Interviewer: What chemical problem does this site pose?

Designer: The target, stage VI sporulation protein F from Negativicoccus succinicivorans, presents helices on which greasy methionines and leucines lie among polar and charged side chains. A binder has to cover the former without stranding the latter. Every structure and binding effect here, however believable, is computed rather than measured.

Interviewer: The target sequence is: MEKMEMLRQLTDQIDMEQVQDLYRRFKAGEINQSDYEAKVRSLVETVGAKVTGAPLTEEQTQEMTQMVITSGQQLGATLGNNEILNKLKNTLP

The starting nanobody, numbered sequentially rather than by an antibody scheme, is: QVQLQESGGGLVQAGGSLRLSCAASGSTSSNLGLTWYRQAPGKQREWVATMVMGVYMEYASSVEGRFTLSRDNAKNTVYLQMNSLKPEDTAVYYCNLRRKGRDYWGQGTQVTVSS

The predicted pose of the binder on its target:
Amino acid sequence: MEKMEMLRQLTDQIDMEQVQDLYRRFKAGEINQSDYEAKVRSLVETVGAKVTGAPLTEEQTQEMTQMVITSGQQLGATLGNNEILNKLKNTLP
Amino acid sequence: QVQLQESGGGLVQAGGSLRLSCAASGSTSSNLGLTWYRQAPGKQREWVATMVMGVYMEYASSVEGRFTLSRDNAKNTVYLQMNSLKPEDTAVYYCNLRRKGRDYWGQGTQVTVSS
Repeated sequence: MEKMEMLRQLTDQIDMEQVQDLYRRFKAGEINQSDYEAKVRSLVETVGAKVTGAPLTEEQTQEMTQMVITSGQQLGATLGNNEILNKLKNTLP
Repeated sequence: QVQLQESGGGLVQAGGSLRLSCAASGSTSSNLGLTWYRQAPGKQREWVATMVMGVYMEYASSVEGRFTLSRDNAKNTVYLQMNSLKPEDTAVYYCNLRRKGRDYWGQGTQVTVSS
């Protein structure tokens, strides 16, 4: 399966409302950064296996998880500034 | 339910620029996978460009290097910046969003490039 087609199918099937909720919970301090990233990874693994018919490779999983995290943060950040987000991550317990 | 609205079309001389917008309303997370198509009179609709996950873009060879996708998260809007326009770019431009097996389409915006 070509990378672009895999990404299109992942985009079609992934629940970005769920990703946004995970980001909101992380911002609110309900879950930590490690927990937030692990939950997004689990979602990517589940959807990726469904759309490809096989478990994603570690490389595919890491790349797609980061794309979903970046996209979810961009959608959730009203200021749209990764620098502001990084400051918040550095000041939260 | 997602609704899409294109805007930014118009008349422009060859070599000019336009920026199209595709604004999404409803489920805002749906803006991650957005595709532009165009249809010229008497021709089939053709693929122009696709944004995936807001971070990966592909372009048709006929527009690559001239057209650029971008997104404004706060406005839930995807842009198609069209530079160095040619008369053959004349068409109705449509944005399309596919989400959980459903296709959503805008009504289209006319782009006319005069020589």

Each mutant is compared with the incumbent, the best design so far. What does M53L do in the binder's CDR2?

Designer: It scores far above the start and becomes the incumbent. The start has no reliable docked position, whereas L53 packs against the target's T11, M67 and V68, with backbone hydrogen bonds to T11 and S71. Leucine's shorter, branched side chain may fit between these helices better than flexible methionine.

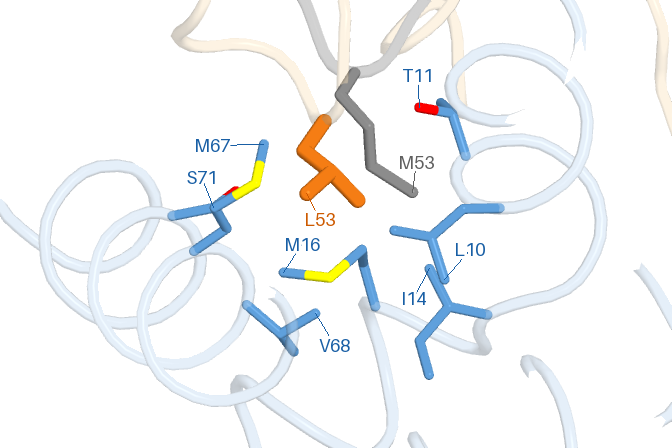
M53L near target T11, M67, V68 and S71, with the old side chain gray, the new one orange and target residues blue. Here and below, any dashes link polar atoms that lie close in one sampled model; some don't hold up in repeat predictions, and the text doesn't count them.

Interviewer: And Y56L, in the same loop?

Designer: That is a large predicted loss. Y56 rests on the target's M67 and hydrogen bonds to its backbone, while the mutant has no dependable pose. Leucine offers neither the ring nor the hydroxyl, and either could matter.

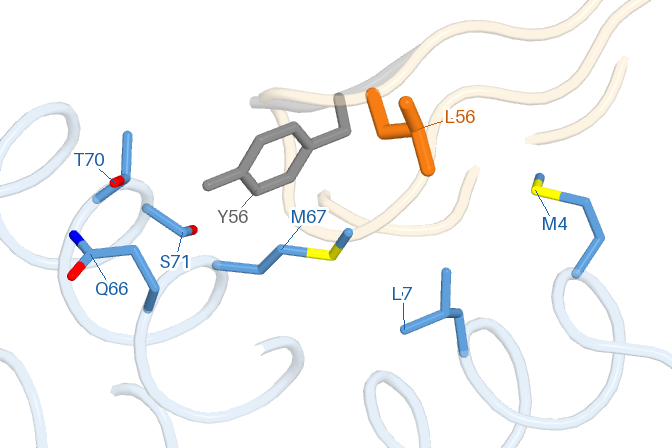
Y56L with target M4, L7 and M67.

Interviewer: What about R99W in CDR3?

Designer: The score is essentially unchanged, so arginine stays. R99 forms a salt bridge with the target's D12 and a hydrogen bond to its backbone, while tryptophan only grazes it. Those bonds apparently add little.

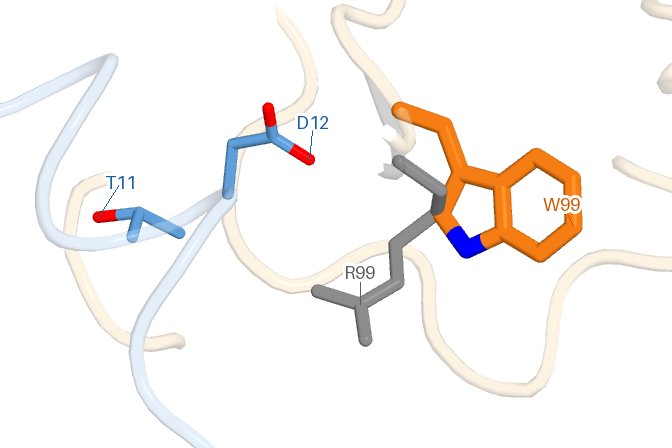
R99W with target T11 and D12.

Interviewer: How does G33K fare in CDR1?

Designer: It is predicted to destabilize the complex severely. G33 sits just within reach of the target's R8 and T11, and with lysine no convincing pose emerges. A positive charge so near R8 is a plausible cause.

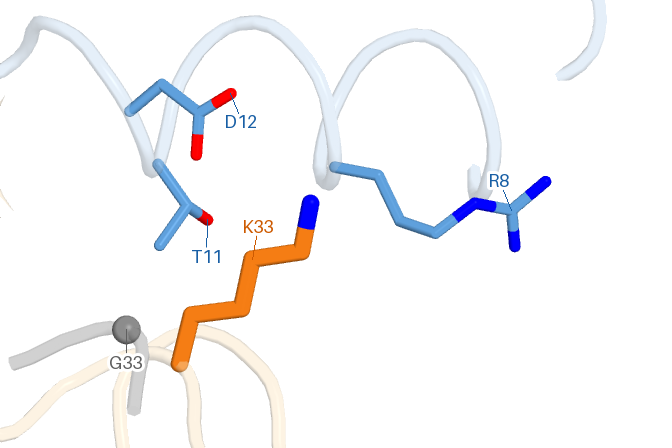
G33K with target R8, T11 and D12.

Interviewer: What happens with L53V?

Designer: It scores far below the incumbent. Valine touches the target's T11, M16 and S71 but gives up leucine's packing on M67 and V68 and its backbone hydrogen bonds. Binder Y56 gains packing on target M4 and L7 yet loses its bond to M67. Valine may be too short to seat the loop the same way.

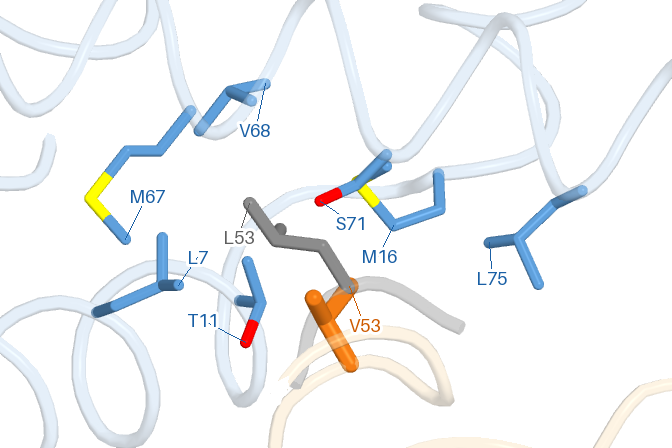
L53V with target T11, M16, M67, V68 and S71.

Interviewer: And L32A, in CDR1?

Designer: The predicted loss is large. L32 lies against the target's M16 and L75, whereas alanine merely brushes T11. A methyl group probably cannot cover that hydrophobic patch.

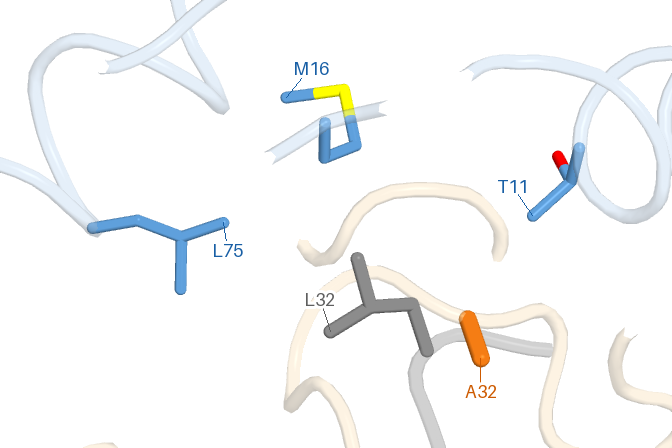
L32A with target T11, M16 and L75.

Interviewer: What does L53I do?

Designer: It is predicted to destabilize the complex greatly. Leucine's contacts with target T11, M67 and V68 give way to an uncertain pose. The two residues are isomers, so shape seems decisive: isoleucine, like valine, branches right beside the backbone.

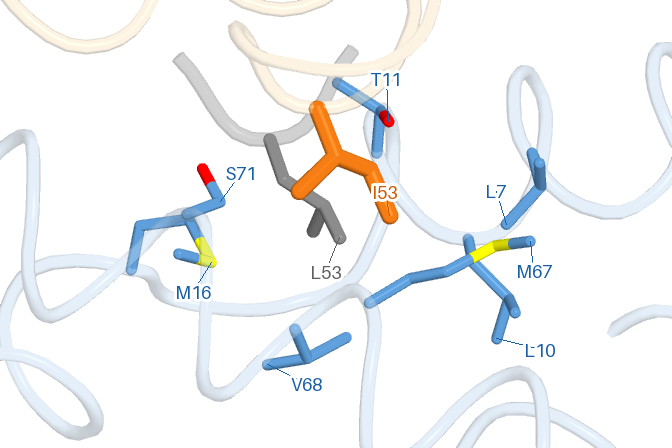
L53I with target T11, M67, V68 and S71.

Interviewer: How about R99S?

Designer: It scores level with the incumbent and is not kept. Serine gives up the salt bridge and hydrogen bond to target D12, hardly reaching it. With both a bulky and a small replacement tolerated, this arginine looks dispensable.

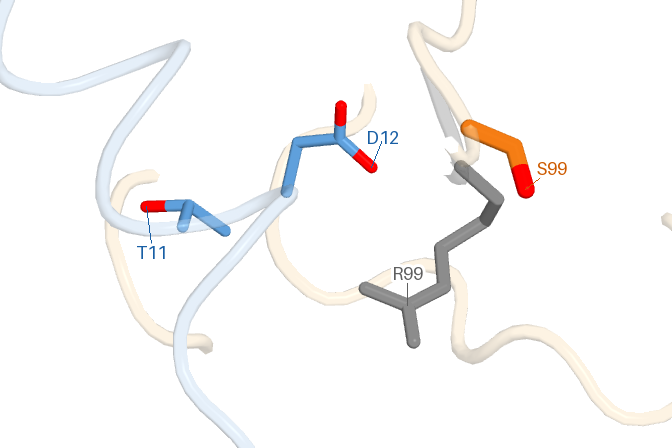
R99S with target T11 and D12.

Interviewer: What comes of T35N, in CDR1?

Designer: A predicted loss. T35 hydrogen bonds to the target's R8, while asparagine makes no lasting contact, and binder Y37 and N96 lose their bonds to R8 too. Binder R98 and K100 gain interactions with target D12, but these apparently do not make up for the disrupted network.

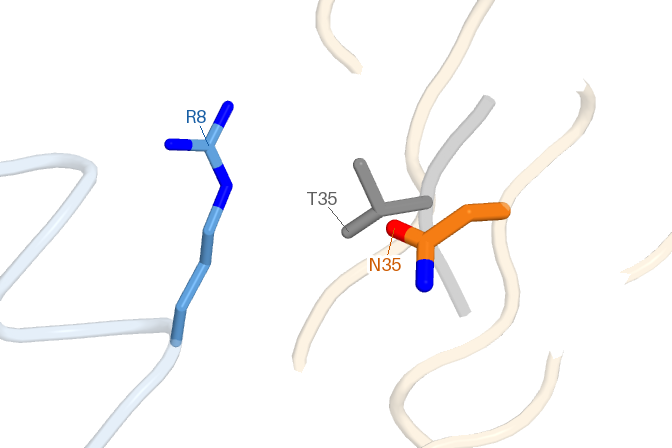
T35N with target R8.

Interviewer: And G101S in CDR3?

Designer: There is no appreciable predicted change, and glycine remains. Both residues hydrogen bond to the target's D12 through their backbone, which serine can supply just as well.

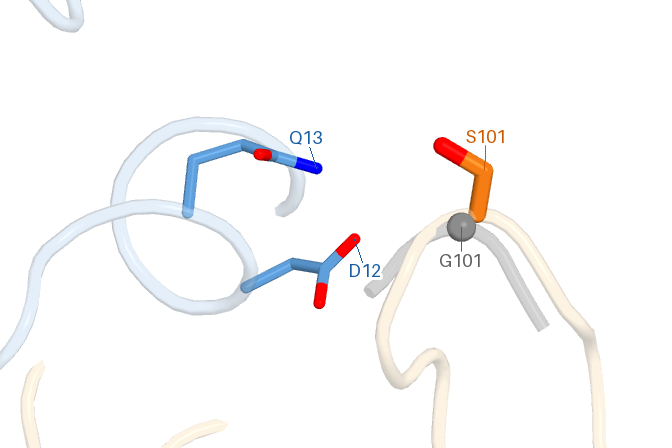
G101S with target D12 and Q13.

Interviewer: What does V55L do in CDR2?

Designer: It scores below the incumbent. Valine packs against the target's S71 and L75, while leucine meets T70 and Q74 instead. Trading a hydrophobic partner for more polar ones may be the cost, despite new packing of binder V52 on target R8.

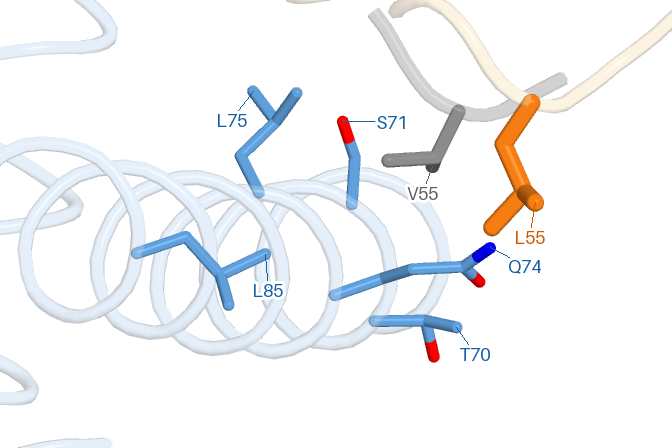
V55L with target T70, S71, Q74 and L75.

Interviewer: How does L53T compare?

Designer: It scores far lower. Threonine touches and hydrogen bonds to the target's S71 but loses leucine's packing on T11, M67 and V68. The binder shifts, and its Y37 and Y56 lose hydrogen bonds to target R8 and M67. A polar contact seems a poor substitute for filling that space.

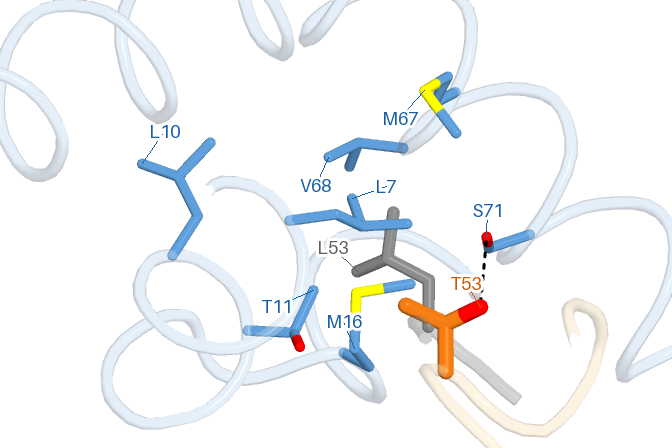
L53T with target T11, M67, V68 and S71.

Interviewer: What about S29G in CDR1?

Designer: The prediction is neutral, so serine stays. It only skims the target's E17, and glycine makes no consistent contact, so there is little to lose.

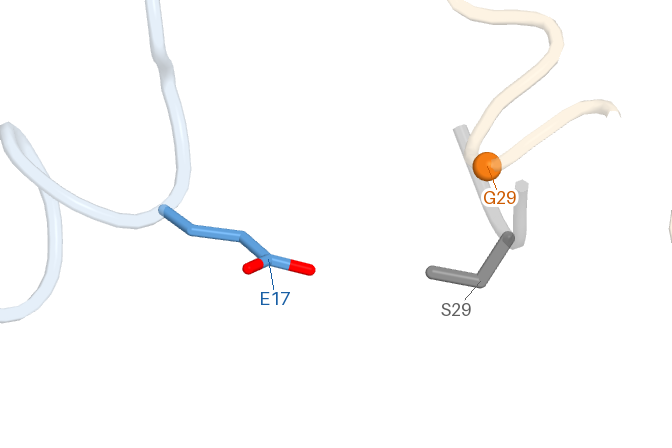
S29G with target E17.

Interviewer: And G33F?

Designer: It is predicted to stabilize the complex and joins M53L in the incumbent. Where glycine scarcely meets target R8 and T11, phenylalanine packs against both, plus M4 and L7. Given the lysine result, the site seems to welcome bulk that is uncharged and aromatic.

The pose also shifts. Binder V55 now packs on target M67 and T70, and binder Y56 hydrogen bonds to K3. In exchange, binder L32 leaves target L75, and binder T35 and Y37 lose their bonds to R8.

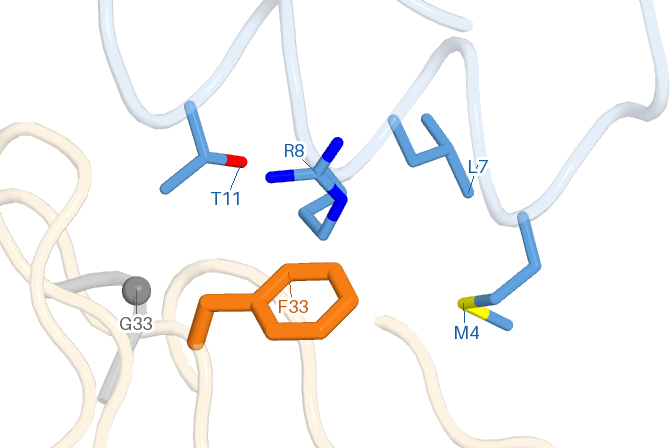
G33F with target M4, L7, R8 and T11.

Interviewer: What does R102V do in CDR3?

Designer: It scores about even with the incumbent and is set aside. Neither residue keeps in contact with the target, which fits the lack of effect.

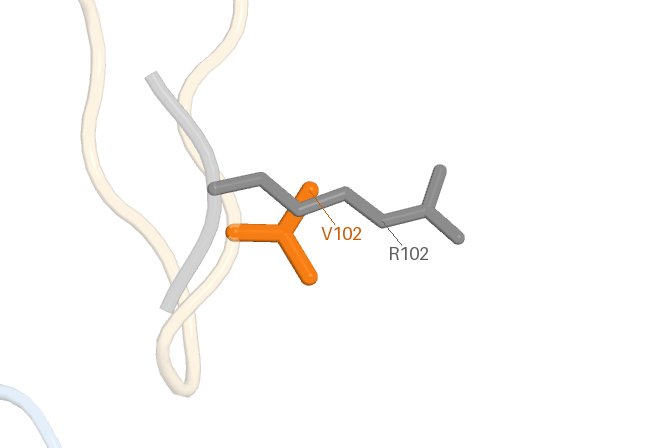
R102V, with no target residue close enough to draw.

Interviewer: How does L53Y fare?

Designer: It brings a large predicted loss. In the incumbent, L53 packs on target T11 and V68 and bonds to S71 through its backbone, but with tyrosine no trustworthy pose is found. The ring is probably too large for this spot.

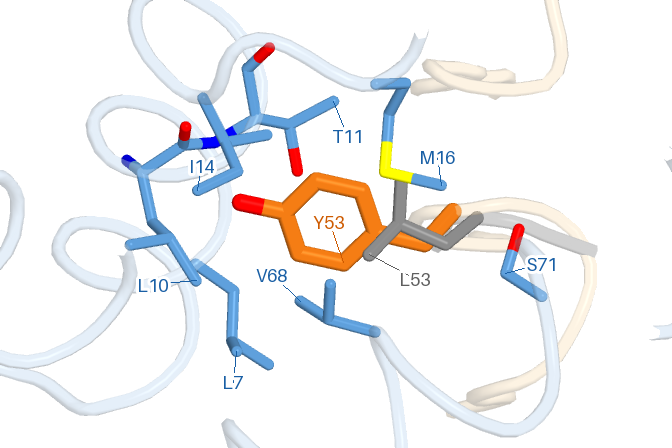
L53Y, laid onto the earlier design's pose, with target T11, V68 and S71.

Interviewer: What about N31P in CDR1?

Designer: It scores above the incumbent and is carried forward. N31 hydrogen bonds to the backbone of target T11 and I14 and packs on T11 and M16, while proline has no persistent contact, so the local contacts do not explain the gain. Elsewhere, the binder's framework R71 gains a hydrogen bond to the target's S71, and binder N73 packs on target L75. Proline may stiffen the loop in a shape that permits this.

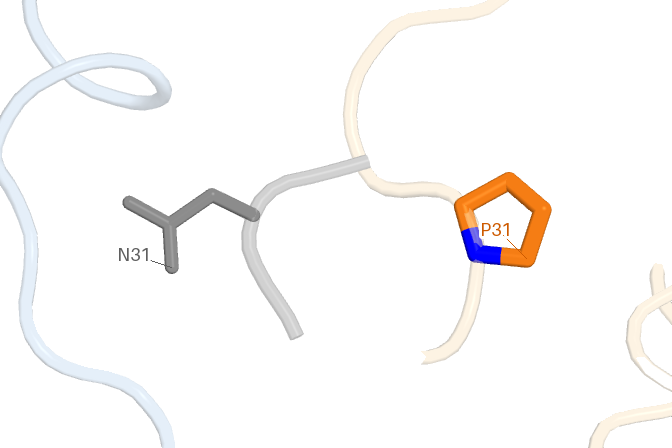
N31P, with the old binder laid onto the new pose and no target residue close enough to draw.

Interviewer: And L32D?

Designer: That mutation is predicted to destabilize the complex sharply. L32 packs against target T11 and M16, whereas aspartate makes only glancing contact with T11. Binder L53 picks up M16, apparently without compensating. As with alanine, the likely cost is lost hydrophobic cover, here perhaps compounded by charge.

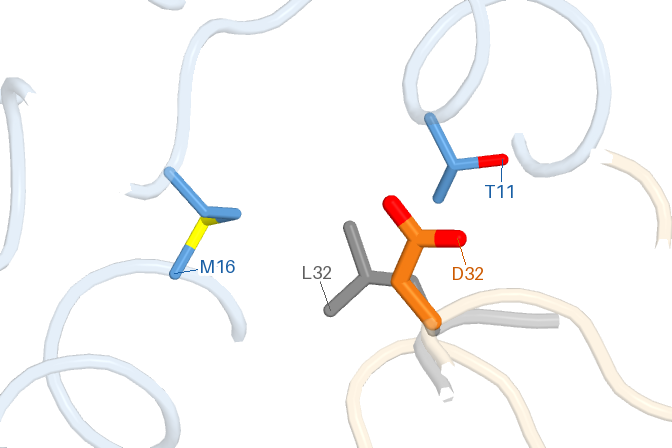
L32D with target T11 and M16.

Interviewer: Which design is best overall?

Designer: The one carrying M53L, G33F and N31P. It scores far above the start, and its interface is predicted with confidence.

Its sequence is: QVQLQESGGGLVQAGGSLRLSCAASGSTSSPLFLTWYRQAPGKQREWVATMVLGVYMEYASSVEGRFTLSRDNAKNTVYLQMNSLKPEDTAVYYCNLRRKGRDYWGQGTQVTVSS

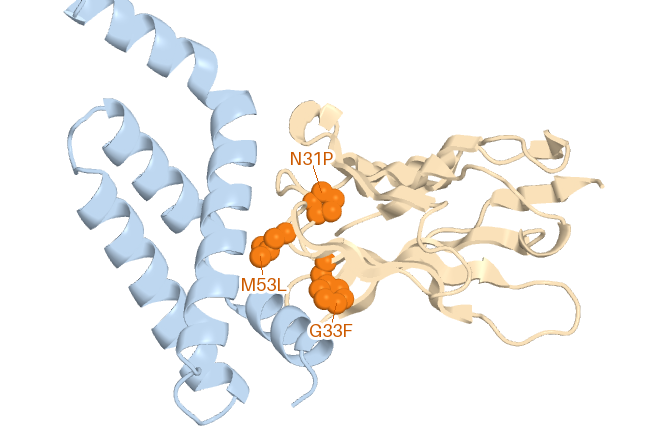
The whole final complex, with the target pale blue, the binder pale orange and side chains that differ from the start as orange spheres.

Interviewer: So what does this target want from a binder?

Designer: The predictions favor hydrophobic side chains of particular shapes in CDR1 and CDR2. Binder position 53 needs leucine against target T11, M67, V68 and S71. Phenylalanine at 33 covers M4, L7, R8 and T11, leucine at 32 covers T11 and M16, and tyrosine at 56 meets K3, L7 and M67. Proline is favored at 31, probably indirectly. Valine at 55 and threonine at 35 beat their tested replacements, though both comparisons precede the shift in pose.

Around that core, binder R98 forms a salt bridge with target D12, but no mutant tests its worth. Positions 29, 99, 101 and 102 tolerate the changes tried, without benefit.

The predictions argue against lysine at 33, a small or acidic residue at 32, and leucine at 55 or 56. At 53 they disfavor methionine, tyrosine and anything branched beside the backbone, even leucine's own isomer.